# Designing a nanobody against a DUF7344 protein

The target was a DUF7344 domain-containing protein from Haladaptataceae, a family of salt-loving archaea.

Target sequence: MKTPNDQQTLSPDTVFDVLRNPRRQFVLAYLRQQNHPVTLTELARQTTAWEADVPVSEVDEESMKPVYTSLSHAQLPKLVDHGLLEYTSDDRRTVDTTGRMRILEADFDFTALVEPQRYYTE

Starting nanobody: EVQLVESGGGLVQPGGSLRLSCTASGMDSHIEFMGWYRQAPGNQRELAATIFYNGAIIYADSVKGRFTISRDKNTVYLQMNSLKPEDTAVYYCHLLSFETFDTHIDYWGQGTQVTVSS

In silico complex, binder last:
């Protein structure tokens, strides 16, 4: 029996479950570039900018709301559940990466997935 | 409306090969990934292989080296070589699409039976 929870690897099912959502892809790629905890508001702003392919200075508060909600209620909890991120504040508004994040990167170059998302195209 | 058309399953002897295909018709939105899950009798549905829009691929450990996934626009193929009885399962085409960044929809095929037995 192989040990799917080996500290040196993540199972393919875990890798796919984590990476199947584009917002999670972006969040992980963004946080990998940061060397410090990041607020949920900053993550939402950066994610919104990435999805809209605009500078962060052009992100308005209305376009951020659905992204913030998705990150807060769905995406970050899943990443924390897999041990890739941790909340660094009691109110769950700041996150940082864990050592398990480096394991994910070694097994799969997820930063190659972070390209501007295309909305509806033919 | 979106339809997944699957083909390629069947009965094969151990060591044989099959090629599955799945075409997403009626899809006007971005497809993030396409791939295959499989479900053997009495088991949970499990990932076999998936390919993302940029070509990145994930294989289950149990099929790595024997299965090859590829994608051409809205069609995904799974070449299954060196088939073993343990590969016997219903194989489901699976994809994720977006109409907007806030909305994503999983689509599942009807399933294609693959049986590996002597």
């Amino acid at each position: 029996m192989k040990t799917p929870n080996d500290q040196q690897t993540l199972s393919p099912d875990t890798v796919f479950d984590v990476l199947r959502n584009p917002r999670r892809q972006f969040v992980l790629a963004y946080l990998r570039q940061q060397n410090h905890p990041v607020t949920l508001t900053e993550l939402a702003r950066q994610t919104t900018a990435w999805e809209a392919d605009v500078p962060v200075s052009e992100v308005d508060e209305e376009s951020m709301k659905p992204v913030y909600t998705s990150l807060s209620h769905a995406q970050l909890p899943k990443l924390v559940d897999h041990g890739l991120l941790e909340y660094t504040s009691d109110d769950r508004r700041t996150v940082d990466t864990t050592g398990r994040m480096r394991i994910l990167e070694a097994d799969f170059d997820f930063t190659a997935l972070v390209e501007p998302q295309r909305y509806y195209t033919e | 409306e979106v339809q997944l058309v699957e083909s390629g399953g069947g009965l094969v002897q151990p060591g044989g090969s099959l090629r599955l295909s799945c075409t997403a018709s009626g899809m006007d939105s971005h497809i993030e990934f396409m791939g295959w899950y499989r479900q053997a009798p009495g088991n949970q549905r499990e990932l076999a292989a998936t390919i993302f829009y940029n070509g990145a691929i994930i294989y289950a450990d149990s099929v790595k080296g024997r299965f090859t996934i590829s994608r051409d626009k809205n069609t995904v193929y799974l070449q299954m070589n060196s088939l073993k009885p343990e590969d016997t399962a219903v194989y489901y085409c699976h994809l994720l699409s977006f109409e907007t960044f806030d909305t994503h929809i999983d689509y599942w095929g009807q399933g294609t039976q693959v049986t590996v037995s002597s």

The site included helical residues such as Phe16, Arg20, Arg23 and Glu51, and a loop stretch from Glu115 to Tyr119. Numbering is sequential along each chain, not by antibody convention. All structures and binding effects here were computed, and would need experiments to confirm them.

## Pro30, Ser53, Gly54 and Pro101

The first design put prolines in place of the nanobody's His30 and Phe101, serine in place of Tyr53 and glycine in place of Asn54. The originals touched target residues including Glu51, Leu113 and Arg118. Predicted affinity was far lower. No reliable pose emerged to show which substitution was responsible.

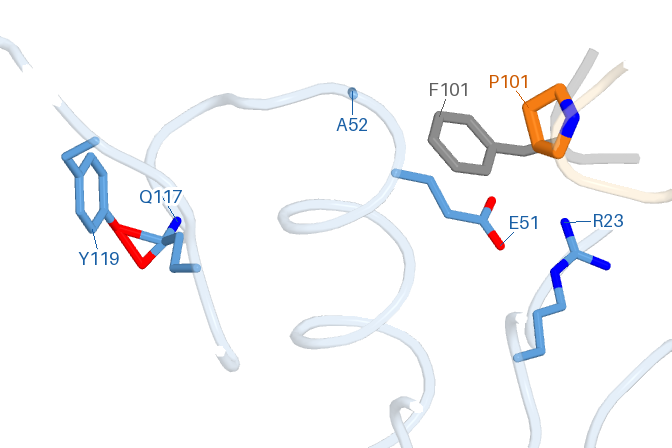
Proline (orange) in place of Phe101 (gray), with target residues including Arg23, Glu51 and Tyr119 in blue. Dashes in these pictures mark polar contacts in a single prediction; the text goes by what most predictions agree on, which may be fewer bonds.

## Asn52

Asparagine went in place of Phe52 in CDR2, the second binding loop, where the ring lay against target Phe16, Leu19 and Leu113. Predicted affinity was higher, and the substitution was kept. The nanobody shifted, and Asn52 hydrogen-bonded to the backbone of target Ala112. A smaller, polar side chain probably suited that exposed backbone.

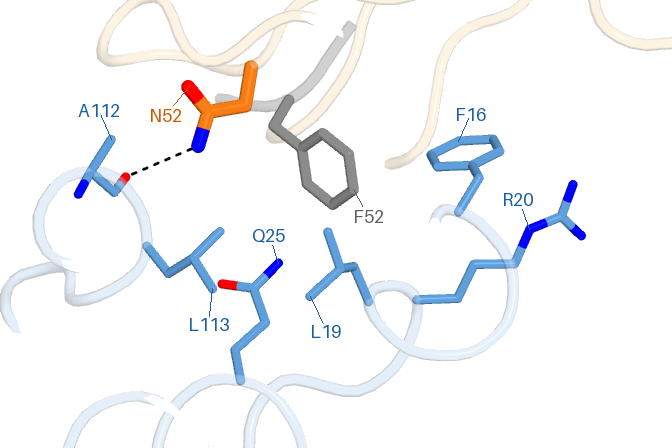
Asparagine in place of Phe52, with target Phe16, Leu19, Ala112 and Leu113.

## Leu33, Arg53 and Thr98

Leucine went in place of Phe33, arginine in place of Tyr53 and threonine in place of Phe98. Phe33 touched target Phe16 and Leu19, Phe98 lay around target Pro22, and Tyr53 had no consistent partner. The set was predicted to destabilize the complex greatly. No dependable structure resulted, though lost aromatic packing was a plausible cause.

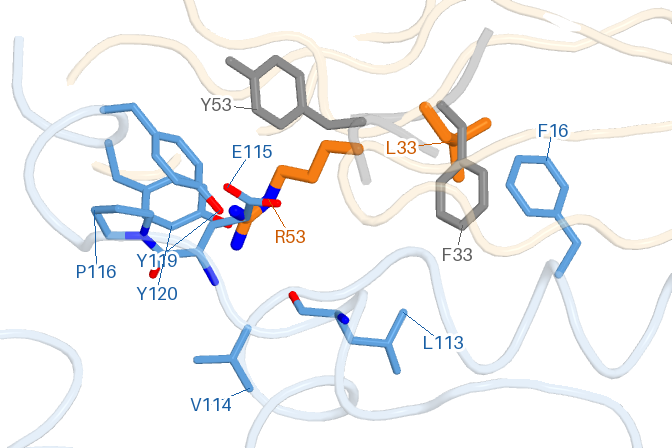
Leu33 and Arg53 overlaid on the earlier pose, with target Phe16, Leu113 and Glu115.

## Pro30, Gly54 and Lys98

This design had proline in place of His30, glycine in place of Asn54 and lysine in place of Phe98. His30 and Phe98 both touched target Tyr119, while Asn54 bonded to target Ala112. Predicted affinity was much lower, and the pose was too uncertain to explain why.

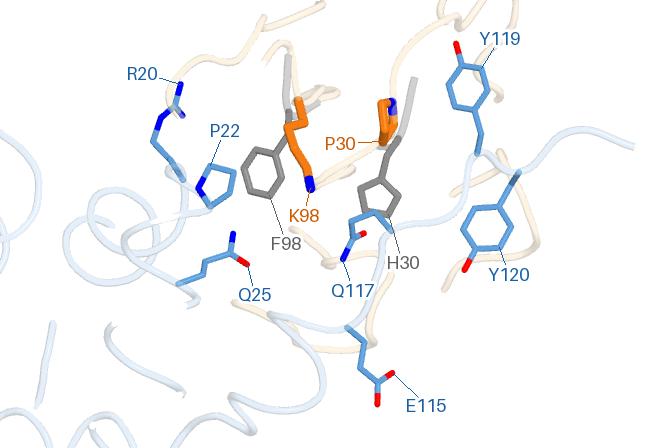
The Lys98 and Pro30 substitutions, with target Arg20, Pro22 and Tyr119.

## Tyr101

Tyrosine in place of Phe101 added a hydroxyl to a CDR3 ring resting on target Trp50, Glu51 and Tyr120. This was predicted to destabilize the complex. The tyrosine retained those contacts and added hydrogen bonds to the target backbone at Glu51 and Gln117, so the contacts did not explain the loss.

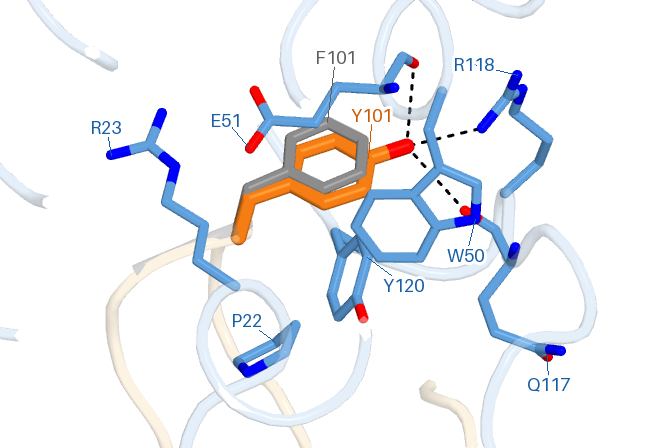
Tyrosine in place of Phe101, with target Trp50, Glu51 and Gln117.

## Ile98, Gln99, Tyr102 and Pro106

CDR3 received isoleucine in place of Phe98, glutamine in place of Glu99, tyrosine in place of Asp102 and proline in place of Asp106. Phe98 covered target Pro22 and Asp102 formed a salt bridge with target Arg23; the other two only grazed the target. Predicted affinity was far lower, with no trustworthy pose. Removing acids near the target's arginines may have contributed.

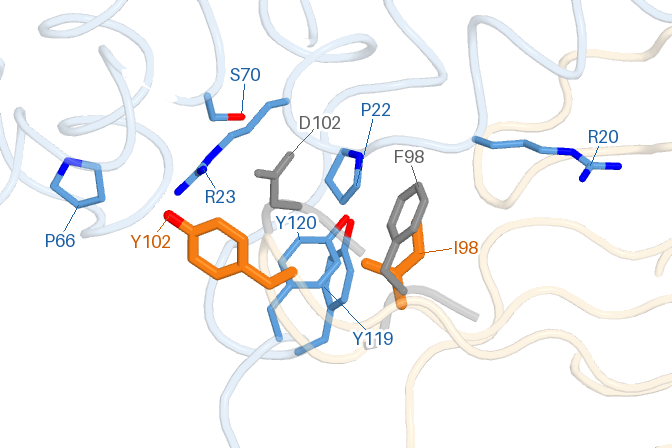
Tyr102 and Ile98 overlaid on the earlier pose, with target Arg20, Pro22 and Arg23.

## His59

Histidine went in place of Tyr59, a CDR2 residue that brushed target Pro12. Predicted affinity was essentially unchanged, and Tyr59 stayed. Histidine made equally little contact, as expected at the edge of an interface.

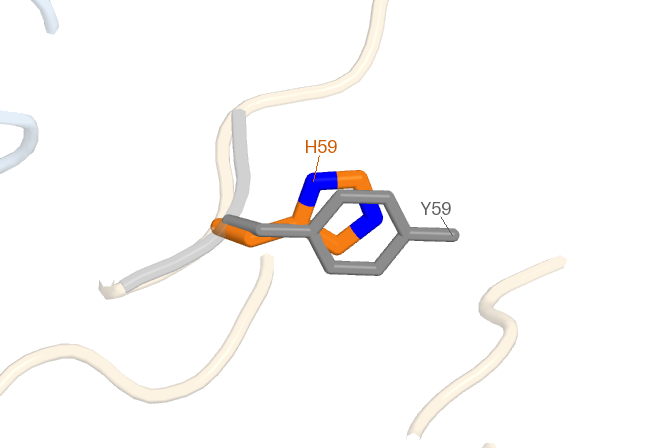
Histidine in place of Tyr59, with no target residue close enough to draw.

## Pro30, Tyr101 and Glu104

Proline went in place of His30, tyrosine in place of Phe101 and glutamate in place of His104. Their target partners had included Tyr119, Trp50 and Arg20, respectively. The combination was predicted to stabilize the complex and became the best design so far.

Glu104 formed a salt bridge with target Arg20, Pro30 lay against target Tyr119, and Tyr101 bonded to that residue's backbone. The nanobody's Glu32 also gained hydrogen bonds to target Gln117 and Tyr119. Since Tyr101 alone had been unfavorable, the new charge pair was an attractive explanation, but no design isolated it.

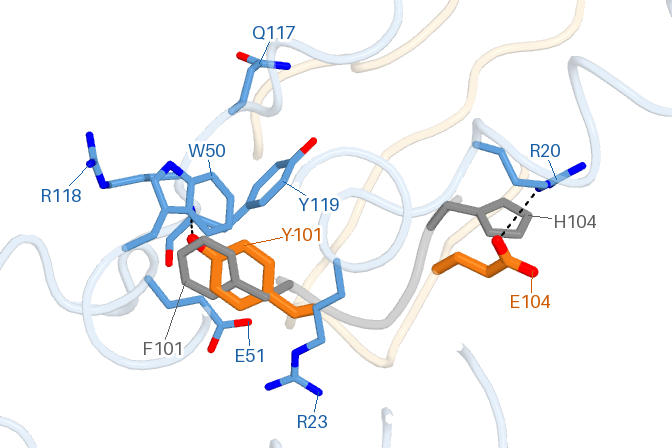
The Tyr101 and Glu104 substitutions, with target Arg20, Trp50 and Tyr119.

## Leu32

Leucine went in place of Glu32, a CDR1 residue hydrogen-bonded to target Gln25, Gln117 and Tyr119. Predicted affinity was lower. Leucine rested against target Pro22 and Tyr119, but that packing apparently did not repay the lost bonds.

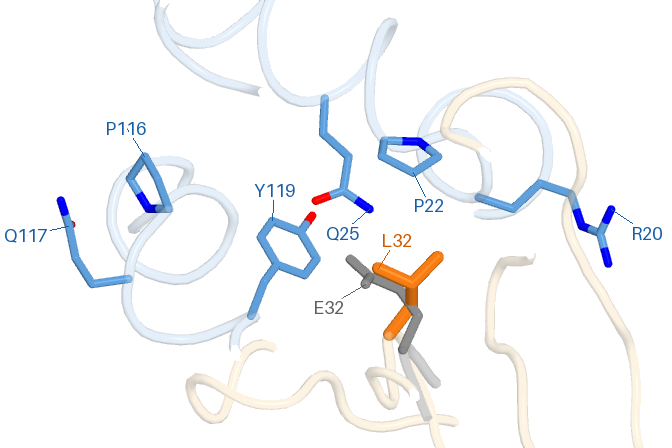
Leucine in place of Glu32, with target Gln25, Gln117 and Tyr119.

## Thr53, Lys54, Asp96 and Trp106

Threonine went in place of Tyr53 and lysine in place of Asn54, both previously bonded to target Glu115. Aspartate in place of Leu96 and tryptophan in place of Asp106 changed two partners of target Arg20. Together they were predicted to destabilize the complex severely. Asp96 took over a salt bridge to that arginine, but positions 53 and 54 lost their bonds to the target loop, a likely part of the cost.

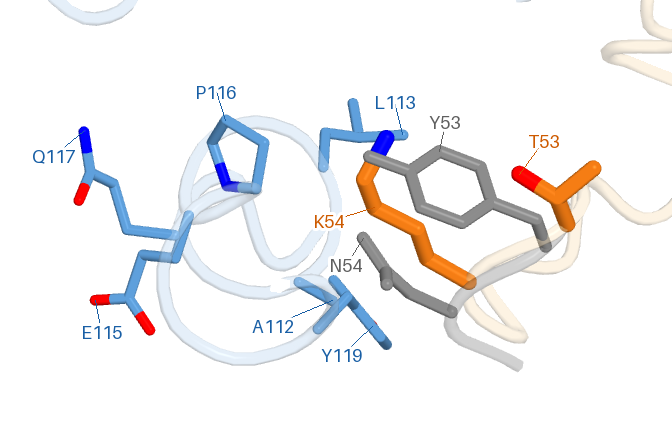
The Lys54 and Thr53 substitutions, with target Ala112, Leu113 and Glu115.

## Leu33

Leucine in place of Phe33 removed a CDR1 ring that touched target Phe16 and Leu113. Predicted affinity was far lower, and the nanobody could not be placed reliably. Leucine is also hydrophobic, so the ring's size and flat shape probably mattered.

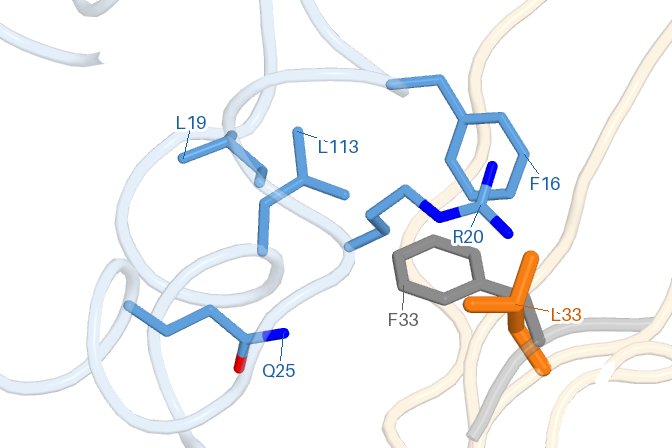
Leu33 overlaid on the earlier pose, with target Phe16, Leu19 and Leu113.

## Ser54, Gly56, Thr57 and Ser100

This design put serines in place of Asn54 and Thr100, glycine in place of Ala56 and threonine in place of Ile57. Asn54 bonded to target Glu115 and Ala56 touched target Ala112 and Leu113; the others had no lasting contact. Predicted affinity was higher, and all four were carried forward.

Ser54 leaned on target Glu115 and the nanobody's Phe33 gained contact with target Arg20, while the other new residues touched little or nothing. Smaller side chains may have let CDR2 settle, though the contacts gave no clear explanation.

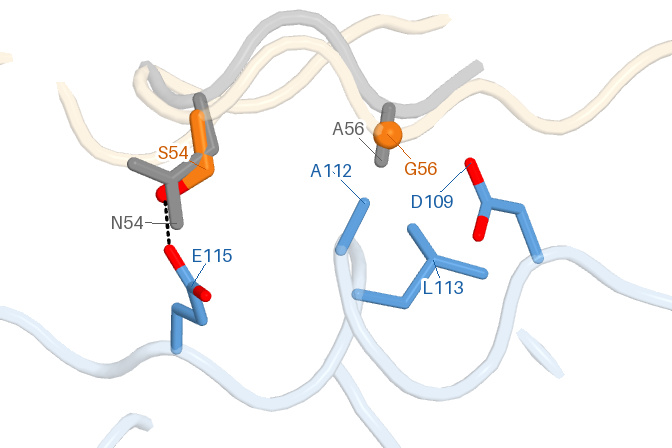
The Ser54 and Gly56 substitutions, with target Ala112, Leu113 and Glu115.

## Leu32, Val96 and Lys98

Leucine went in place of Glu32, valine in place of Leu96 and lysine in place of Phe98. Glu32 still bonded to target Gln25, Gln117 and Tyr119, and the other two flanked target Arg20. Predicted affinity was about the same, and the set was not kept. Val96 preserved its predecessor's contacts, while Leu32 and Lys98 touched target Pro22. New contacts from the nanobody's Asn52 and Asp102 may have offset the lost bonds.

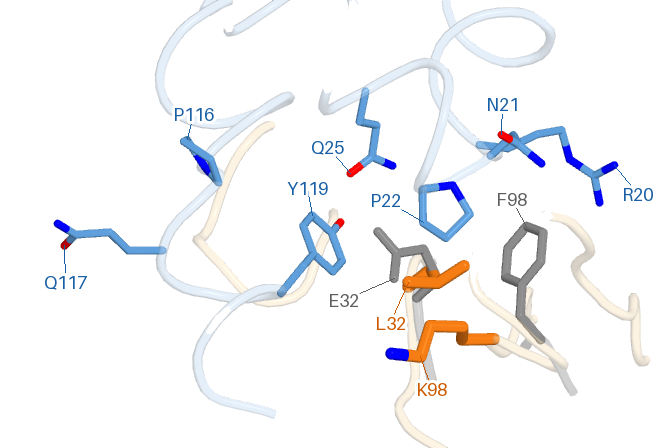
The Leu32 and Lys98 substitutions, with target Pro22, Gln25 and Tyr119.

## Leu32 on its own

Leucine in place of Glu32 was then tried alone on the best design so far, removing the same hydrogen-bonding side chain. Predicted affinity was much lower. Leu32 touched target Tyr119, the pose shifted, and framework residues Tyr37 and Leu47 left target Phe16. The cost of losing Glu32 seemed to depend on the surrounding sequence.

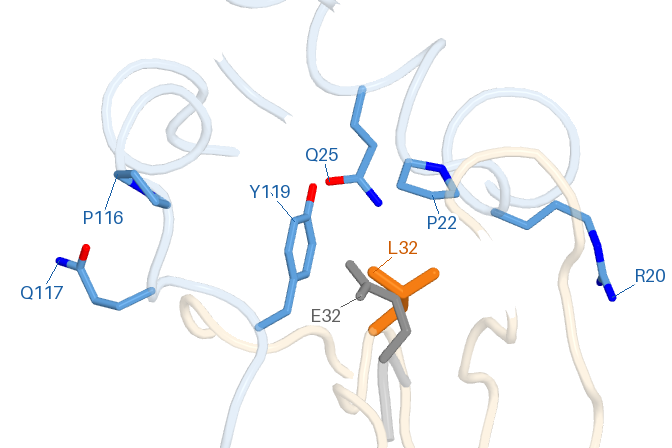
Leucine in place of Glu32, with target Pro22, Gln25 and Tyr119.

## Leu32, Glu56, Arg101 and Ile102

Leucine in place of Glu32 came with glutamate in place of Gly56, arginine in place of Tyr101 and isoleucine in place of Asp102. Gly56 had made little contact, whereas Tyr101 and Asp102 both engaged target Arg23. This was predicted to destabilize the complex greatly. In a shifted pose, Arg101 and Ile102 met target Glu51 instead. Losing the salt bridge and aromatic packing probably contributed.

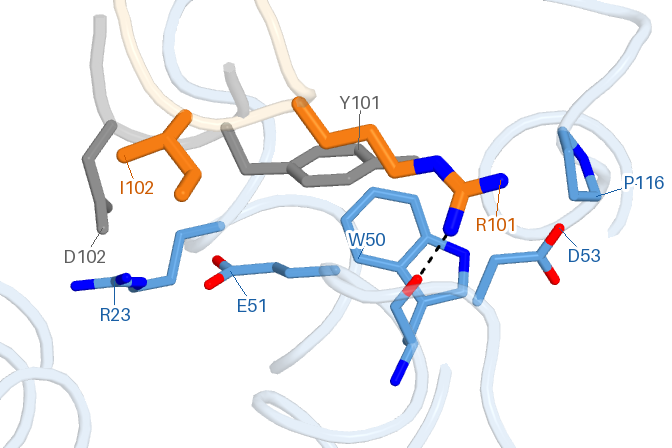
Arg101 and Ile102 with the old nanobody overlaid on the new pose, beside target Arg23, Trp50 and Glu51.

## Pro50, His52, Ile94 and Glu102

Proline in place of Thr50 and isoleucine in place of His94 altered two neighbors of target Phe16. Histidine went in place of Asn52 and glutamate in place of Asp102, partners of target Ala112 and Arg23, respectively. Predicted affinity was far lower. Glu102 kept the salt bridge, but the pose moved and the bonds to target Ala112 and Gln75 disappeared. Renewed bulk at position 52 was one possible cause.

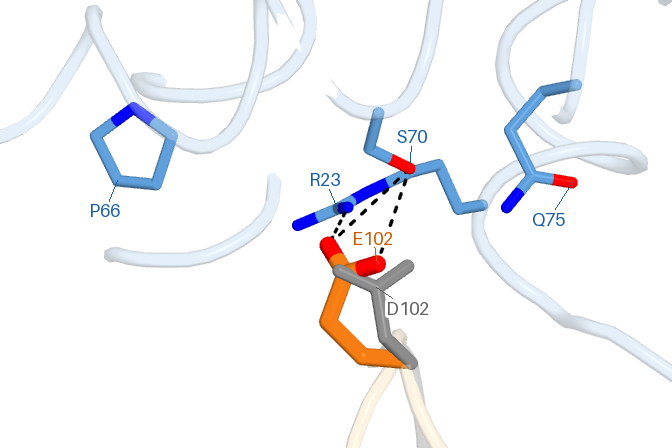
Glutamate in place of Asp102, with target Arg23, Ser70 and Gln75.

## Tyr30, Arg56, Asn98 and Tyr106

Tyrosines went in place of Pro30 and Asp106, arginine in place of Gly56 and asparagine in place of Phe98. Pro30 and Phe98 touched target Tyr119, Gly56 skimmed the surface, and Asp106 paired with target Arg20. The set was predicted to destabilize the complex sharply. Without a credible pose, the cause remained unclear.

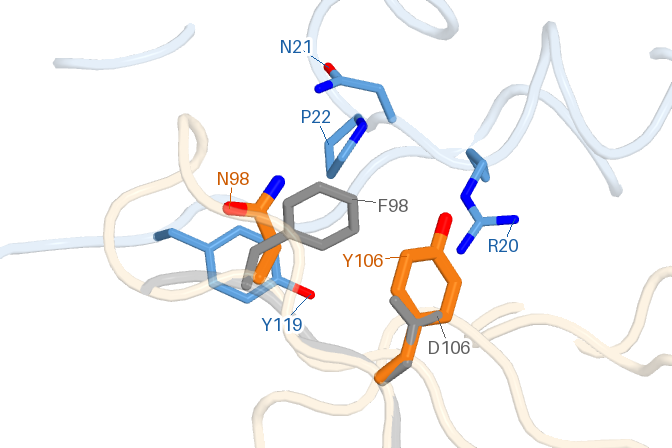
Asn98 and Tyr106 overlaid on the earlier pose, with target Arg20, Pro22 and Tyr119.

## The resulting nanobody

The best design overall carried Pro30, Asn52, Ser54, Gly56, Thr57, Ser100, Tyr101 and Glu104. Its predicted affinity was far higher than the starting nanobody's, and its interface was modelled with confidence.

Final sequence: EVQLVESGGGLVQPGGSLRLSCTASGMDSPIEFMGWYRQAPGNQRELAATINYSGGTIYADSVKGRFTISRDKNTVYLQMNSLKPEDTAVYYCHLLSFESYDTEIDYWGQGTQVTVSS

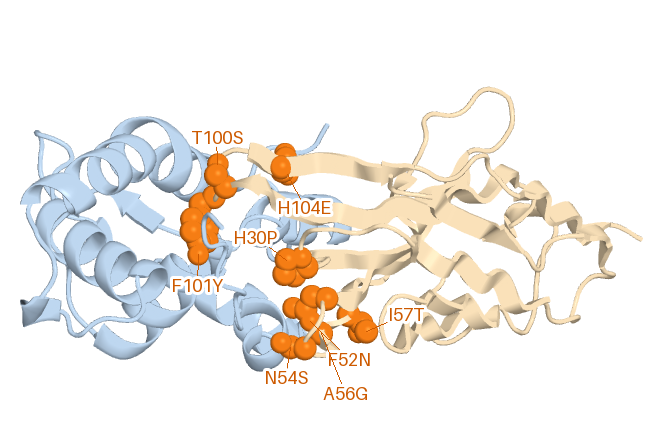
The whole final complex, with the target pale blue, the nanobody pale orange and the substituted side chains as orange spheres.

## What this target wants from a binder

The predictions favored a largely hydrophobic cradle for target Phe16, built from nanobody residues including Phe33, Tyr37, Leu47, Ile58 and Leu96. Position 33 appeared to need its ring.

They also favored acids in CDR3, with Asp102 facing target Arg23, and Glu104 and Asp106 facing target Arg20. The nanobody's Phe98 and Tyr101 covered target Pro22 and Tyr119, although lysine at 98 was tolerated in one combination and Tyr101 was favored only with other substitutions.

Along the target's Ala112 to Tyr119 stretch, the preference was for hydrogen-bonding partners: a compact Asn52, plus Tyr53 and Glu32. The clearest things to avoid were leucine at 33 and a lone leucine at 32. Combinations that removed Tyr53, Asp102 or Asp106 also had much lower predicted affinity, though none of those losses was tested alone.